Q: The target is a MafI family immunity protein from Actinomycetes: MAERPTTNWRSGIAQEAAELAAGTLDPDCACMVELFPRELLLETDAVLDVFEAELLTLTEEDDARIFAAVERVVLALNAVNEAHDDCAFETDEREQLCAYIDRTLTERGVDVASLTVRHGLGRHELTDRWRDW

The starting binder is an antibody Fv: VH: QITLKESGPTLVKPTQTLTLTCTFSGFPVSTVRFRVSWIRQPPGKALEWLALIRGKRVYYNNPSLKSRLTVTKDTSKNQVVLTMTNMDPVDTATYYCARLTNRGSFDYWGQGTLVTVSS VL: DIQMTQSPSSLSTSVGDRVTITCRASQGIYRNVAWYQQKPGKAPKLLIYEAKKLQSGVASRFSGSGSGTDFTFTISSLQPEDVATYFCQQERKGTITFGQGTKLEIK

The two are predicted to dock like this:
Amino acid sequence: MAERPTTNWRSGIAQEAAELAAGTLDPDCACMVELFPRELLLETDAVLDVFEAELLTLTEEDDARIFAAVERVVLALNAVNEAHDDCAFETDEREQLCAYIDRTLTERGVDVASLTVRHGLGRHELTDRWRDW
Amino acid sequence: QITLKESGPTLVKPTQTLTLTCTFSGFPVSTVRFRVSWIRQPPGKALEWLALIRGKRVYYNNPSLKSRLTVTKDTSKNQVVLTMTNMDPVDTATYYCARLTNRGSFDYWGQGTLVTVSS
Amino acid sequence: DIQMTQSPSSLSTSVGDRVTITCRASQGIYRNVAWYQQKPGKAPKLLIYEAKKLQSGVASRFSGSGSGTDFTFTISSLQPEDVATYFCQQERKGTITFGQGTKLEIK
Repeated sequence: MAERPTTNWRSGIAQEAAELAAGTLDPDCACMVELFPRELLLETDAVLDVFEAELLTLTEEDDARIFAAVERVVLALNAVNEAHDDCAFETDEREQLCAYIDRTLTERGVDVASLTVRHGLGRHELTDRWRDW
Repeated sequence: QITLKESGPTLVKPTQTLTLTCTFSGFPVSTVRFRVSWIRQPPGKALEWLALIRGKRVYYNNPSLKSRLTVTKDTSKNQVVLTMTNMDPVDTATYYCARLTNRGSFDYWGQGTLVTVSS
Repeated sequence: DIQMTQSPSSLSTSVGDRVTITCRASQGIYRNVAWYQQKPGKAPKLLIYEAKKLQSGVASRFSGSGSGTDFTFTISSLQPEDVATYFCQQERKGTITFGQGTKLEIK
């Protein structure tokens, strides 16, 4: 399974905590816990849990079901971002989430390159129709 | 309404330290996702990003600029402050502060302040 | 470091013409591109973000497209007030790069 972006975010929090404990980071420079509050992490993981579960029932040749799964995860991530002042997901988080969605589909046997071409999309446009983050 | 305004000296001698202040109205600099850059533009040339402050952390364009720059917040005055050491004539430029959105774009800019470095 | 190579460096054309300006990133940057208009003596004004999204209050004659490394900015019908310099910009992992600019003039 593709590694979740929230794993990277939690690792950043843990690294910052270690630097604070070691005295190598000024507490006034610490920001990771404020950027990634527990609620954001839990809500994002819950959305990704649903997406992964849906993909277990997916067939590679059902374009409509694939796009419906992408639509649902993207709309759910819209709601998570909105609950966090429409600014939880910055450029890095957006790239990580979009890459995760593509890679998770790919690991389930979806040829994302062919899928997006059949529908007149660039591969990087997979989420664009629904994404507000 | 969100506005940004740069203030500071317009003339600096080589080797001196420049201090510029960006004052925000309509948005607190204490906001967790507050992101502001200092950006400069030499006369007739392209924009050059100097530094970004995000929350408490500062990101710099390159190690050479990092060694010369200090960016801090003063939440009581709703300001971001740039200090740049060892000024040189090549640092002559208009200096801007600008707010970075979560979409990676600068939606609000100050009017800019021209800083001339000459001996 | 990601370089943004903008072309052309200058362009002179007529009112009503279609204007096209390109930026090329040295690495893939998804659609993390913004476009700005800058008039002499003024700060840049954001027109387009995320390669193709129009900033609120910006005229619909401005548009953007592209993904990956190749990005295009278009003015569908040039107006006299569009005389300015135009810049592309990327942001990734907290680092920012501007294109060198395209000076747009009317014949």

How does it sit, numbering each chain sequentially?

A: Every structure and binding outcome here is a computed prediction, not a measurement. Heavy Arg33, Arg35 and Arg54 form salt bridges with target Glu90, while heavy Asn102 and Arg103 hydrogen-bond to the target's backbone. The light chain meets target Thr91 to Glu95 and His124 to Arg131.

Q: What is the net effect of light Asn32Arg, in CDR-L1?

A: A large predicted loss in binding. The asparagine rests against target Thr91 and hydrogen-bonds to Glu95. Arginine may be too long for that space, but the variant has no reliable pose to confirm this.

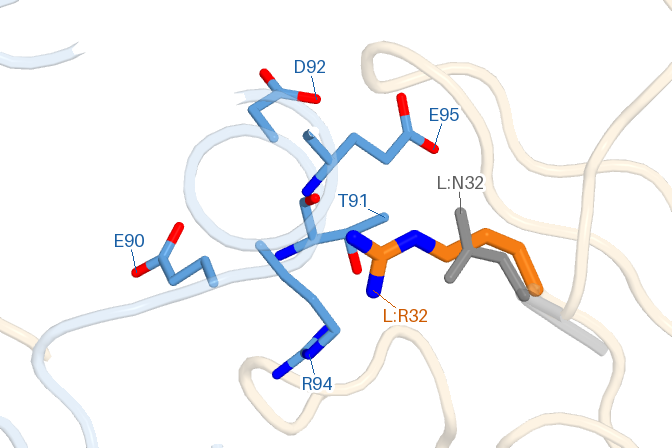
Light Asn32Arg overlaid on the parent's pose, with the old side chain gray, the new one orange, and target residues including Thr91 and Glu95 blue. Here and below, any dashes link polar atoms that lie close in one sampled model; the text counts only contacts that most of the models share.

Q: Does heavy Arg54Asn with light Glu91Asp retain, exceed or fall short of the parent sequence's binding?

A: It is predicted to fall far short. Shorter side chains could forfeit heavy Arg54's salt bridge to target Glu90 and light Glu91's hydrogen bond to target Thr91. The pose is uncertain, and neither mutation can be blamed alone.

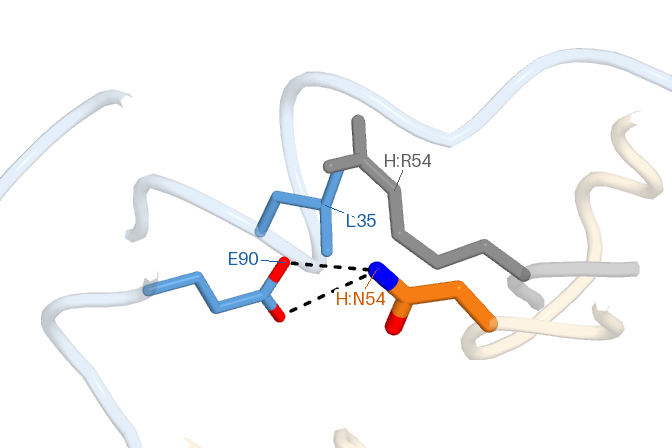
Heavy Arg54Asn beside target Leu35 and Glu90.

Q: Would swapping to light Arg31Thr improve the binder?

A: Yes, a predicted improvement, and it becomes the parent sequence. Threonine stays against target His124, giving up arginine's hydrogen bond to that backbone and its salt bridge to target Asp128. It also removes a positive charge near target Arg131, a relief that may outweigh those losses.

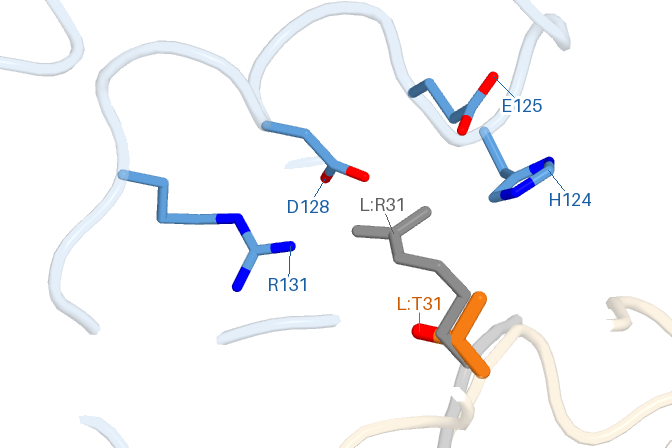
Light Arg31Thr with target His124, Asp128 and Arg131.

Q: Would heavy Gly104Ala, in CDR-H3, hurt how the binder sticks?

A: Yes, it's predicted to hurt badly. Either residue only grazes target Thr91, though light Thr31 loses touch with target His124. The contacts explain little; perhaps the loop needs glycine's backbone freedom.

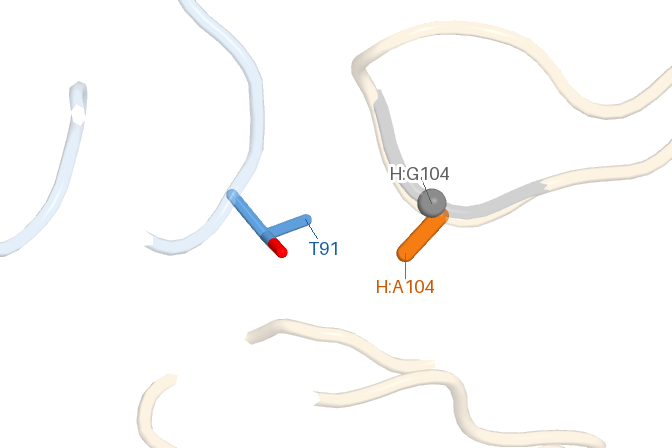
Heavy Gly104Ala next to target Thr91.

Q: Would you expect light Asn32His with light Lys93Ile to destabilise the complex?

A: Yes, it is predicted to be less stable. Histidine preserves the contact with target Thr91 and the hydrogen bond to Glu95. Isoleucine, in CDR-L3, still touches target Asp92 but loses the backbone hydrogen bond to it. That may matter, though either mutation could be responsible.

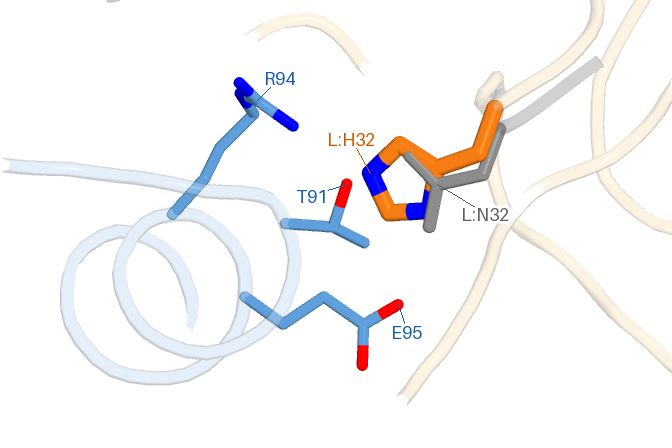
Light Asn32His with target Thr91, Arg94 and Glu95.

Q: Should heavy Arg54Phe, in CDR-H2, be avoided?

A: Yes, predicted binding drops sharply. The ring lies against target Leu35 but cannot replace the salt bridge to Glu90, and heavy Asn102 loses hydrogen bonds to target Phe89 and Arg94. New light-chain contacts apparently fail to compensate.

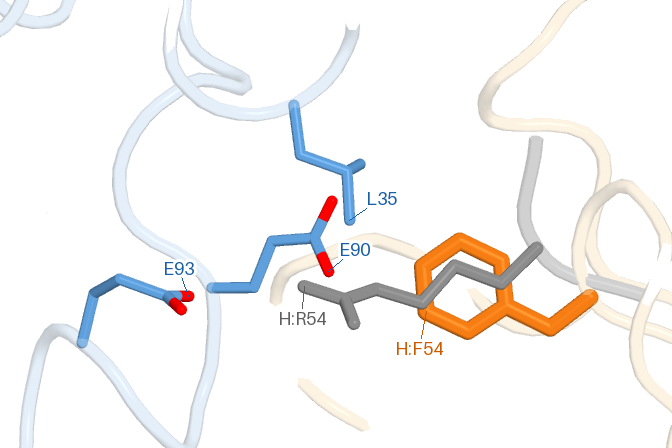
Heavy Arg54Phe near target Leu35 and Glu90.

Q: What is the net effect of light Lys93His?

A: Essentially none is predicted, so lysine stays. The backbone hydrogen bond to target Asp92 survives, while another hydrogen bond to it replaces lysine's packing, apparently an even trade.

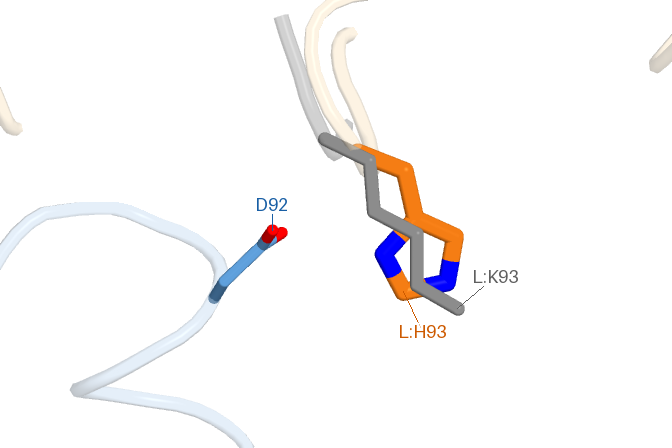
Light Lys93His beside target Asp92.

Q: Does light Ile29Asp with light Glu91Ala match, beat or trail the parent sequence?

A: It trails far behind in predicted binding, with no dependable pose. Alanine cannot make glutamate's hydrogen bond to target Thr91. Light Ile29 only brushes target Glu95, but an aspartate could repel that residue or unsettle CDR-L1. The two effects cannot be separated.

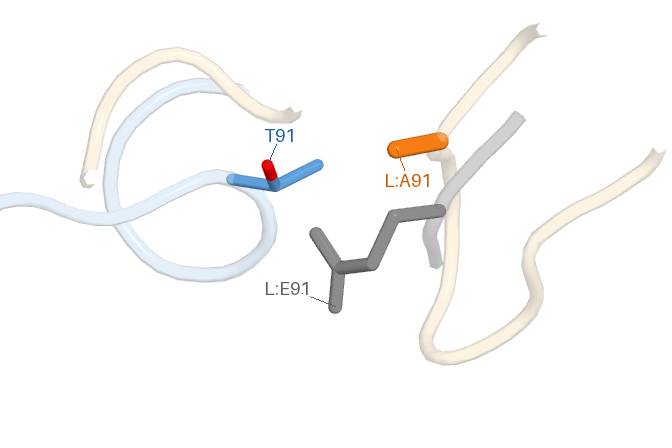
Light Glu91Ala beside target Thr91.

Q: Would adopting heavy Arg103Lys with light Tyr30Trp be an improvement?

A: Yes, modelled binding improves, and both are carried forward. Tyrosine touches target Glu95, whereas the broader tryptophan covers Arg94, Glu95 and Cys98. Lysine keeps the hydrogen bond to target Asp132's backbone, adds one to Trp133's, and is clear of Arg131, though still near Arg94. Better packing and less repulsion may both contribute.

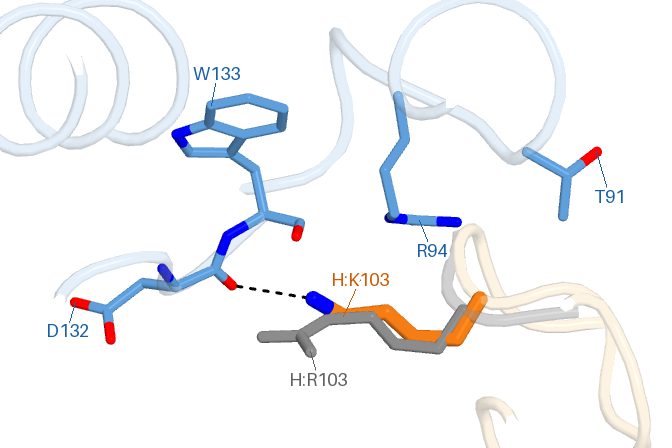
Heavy Arg103Lys with target Arg94, Asp132 and Trp133.

Q: Would heavy Arg33Gln with light Thr31Ser hurt binding?

A: Yes, a large drop is predicted. The CDR-H1 arginine pairs with target Glu90 and hydrogen-bonds to the backbones of Leu35 and Ala88; glutamine merely touches Cys87. Serine loses threonine's contact with target His124. Losing arginine's network looks costlier, but that is an inference.

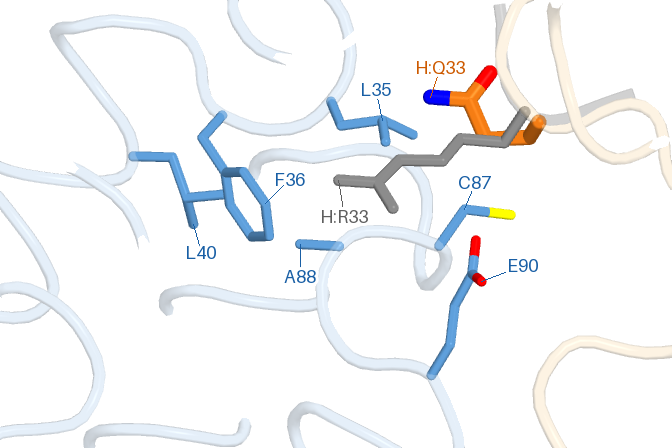
Heavy Arg33Gln among target Leu35, Cys87, Ala88 and Glu90.

Q: Would heavy Arg35Trp with heavy Asn102Met destabilise the complex?

A: No, predicted stability stays about the same, and neither is kept. Tryptophan replaces the salt bridge to target Glu90 with a hydrogen bond. Methionine exchanges hydrogen bonds to the backbones of target Asp86 and Phe89 for packing against Cys87 and Phe89. Gains and losses may cancel.

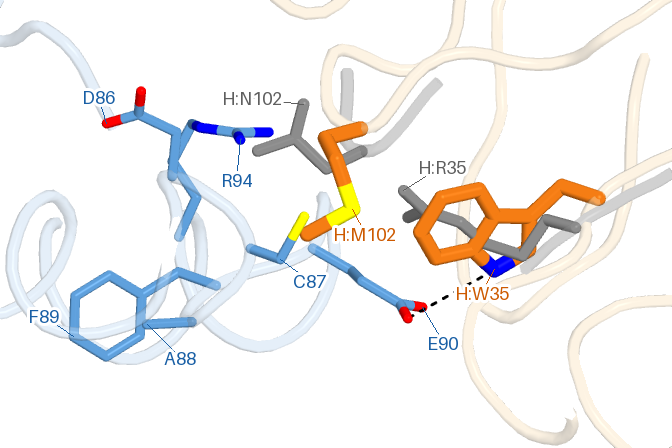
Heavy Asn102Met and Arg35Trp with target Asp86, Cys87, Phe89 and Glu90.

Q: Should light Gly94Asn, in CDR-L3, be avoided?

A: No, it boosts predicted binding and joins the parent sequence. Neither residue makes lasting contact with the target. Elsewhere, heavy Arg54 gains contact with target Leu35, while losses include heavy Lys56's salt bridge to target Glu34. These shifts don't clearly explain the gain; asparagine might steady the loop.

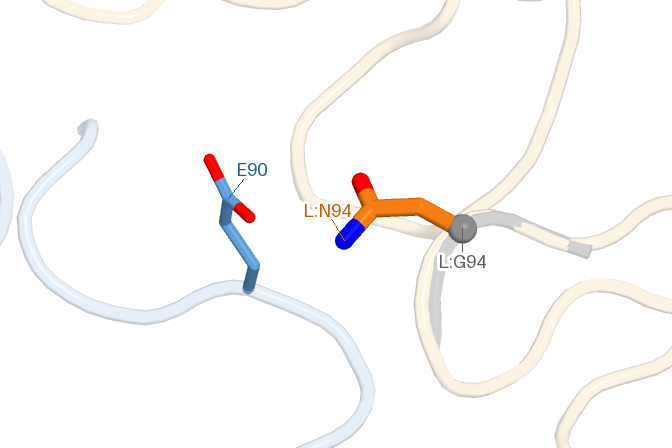
Light Gly94Asn shown with target Glu90.

Q: What net change comes from heavy Lys56Arg?

A: About none in computed binding, so lysine remains. Both long, positive side chains lean on target Asp28 from CDR-H2, and arginine adds no new contact.

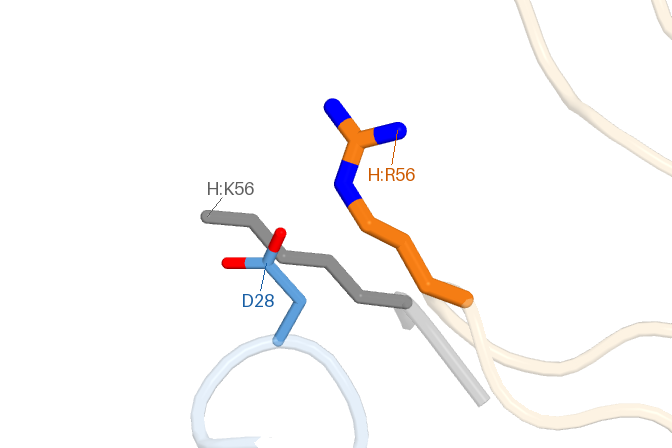
Heavy Lys56Arg next to target Asp28.

Q: Does light Lys93Asn retain, exceed or fall short of the parent sequence's binding?

A: It is predicted to retain it, and is not adopted. Contacts shift around light Trp30 and heavy Asn102, but the backbone hydrogen bond to target Asp92 persists. As with histidine, this suggests the backbone matters more here than lysine's charge.

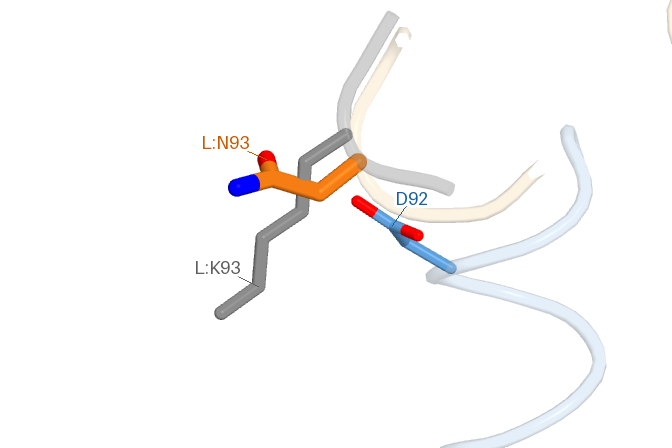
Light Lys93Asn with target Asp92.

Q: Would switching to heavy Arg54Ser with light Glu50Arg improve the binder?

A: No, a predicted setback. Serine gives up the salt bridge to target Glu90 and contacts with Cys31 and Leu35. In CDR-L2, the new arginine hydrogen-bonds to the backbones of target Arg131 and Trp133, but puts a like charge where glutamate pairs with Arg131. Either lost charge pair could contribute.

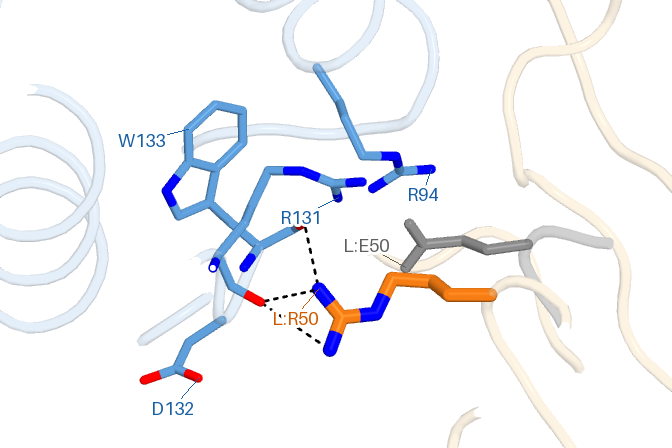
Light Glu50Arg near target Arg94, Arg131 and Trp133.

Q: Would heavy Lys103Ile with light Asn32Asp weaken the binder's hold?

A: Yes, it's predicted to. Isoleucine loses lysine's hydrogen bond to target Asp132's backbone. Aspartate gains a salt bridge to target Arg94, but replaces asparagine's hydrogen bond to Glu95 with a probable repulsion. Each mutation's share is unclear.

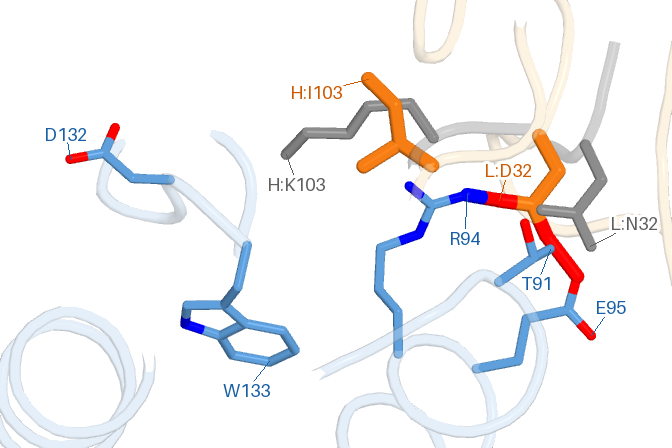
Light Asn32Asp and heavy Lys103Ile with target Arg94, Glu95 and Asp132.

Q: Which design comes out best overall?

A: The one carrying heavy Arg103Lys and light Tyr30Trp, Arg31Thr and Gly94Asn. It is predicted to bind far better than the start, with a confidently modelled interface.

Its sequence is: VH: QITLKESGPTLVKPTQTLTLTCTFSGFPVSTVRFRVSWIRQPPGKALEWLALIRGKRVYYNNPSLKSRLTVTKDTSKNQVVLTMTNMDPVDTATYYCARLTNKGSFDYWGQGTLVTVSS VL: DIQMTQSPSSLSTSVGDRVTITCRASQGIWTNVAWYQQKPGKAPKLLIYEAKKLQSGVASRFSGSGSGTDFTFTISSLQPEDVATYFCQQERKNTITFGQGTKLEIK

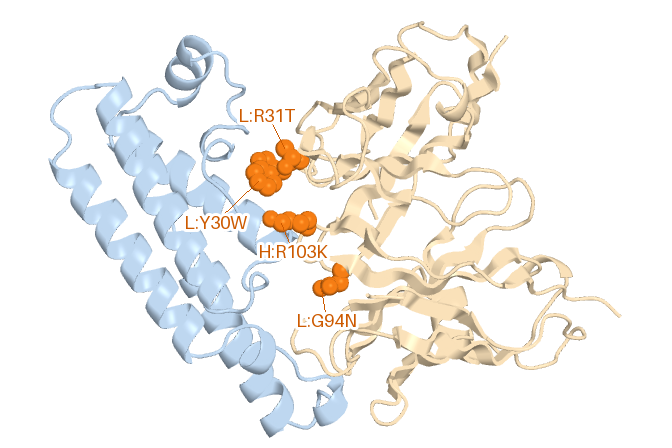
The final complex, with the target pale blue, the binder pale orange and the mutated side chains as orange spheres.

Q: What does this target want from a binder?

A: The predictions favor positive side chains around target Glu90, especially heavy Arg54 and probably Arg33; heavy Arg35 can give way to tryptophan, at least alongside heavy Asn102Met. They also favor keeping the hydrogen bonds from light Asn32 to target Glu95, light Glu91 to target Thr91, and the backbone of light position 93 to target Asp92.

In CDR-L1, the preferred design has a broad aromatic at light 30 and a small, neutral threonine at 31. It pairs light Glu50 with target Arg131, reaches target Asp132's backbone with heavy Lys103, and has asparagine at light 94 despite no steady contact there.

The predictions argue against crowding target Arg131 with positive charge, putting bulk or charge at light 32, and enlarging heavy Gly104. Advice drawn only from paired mutations is the least certain.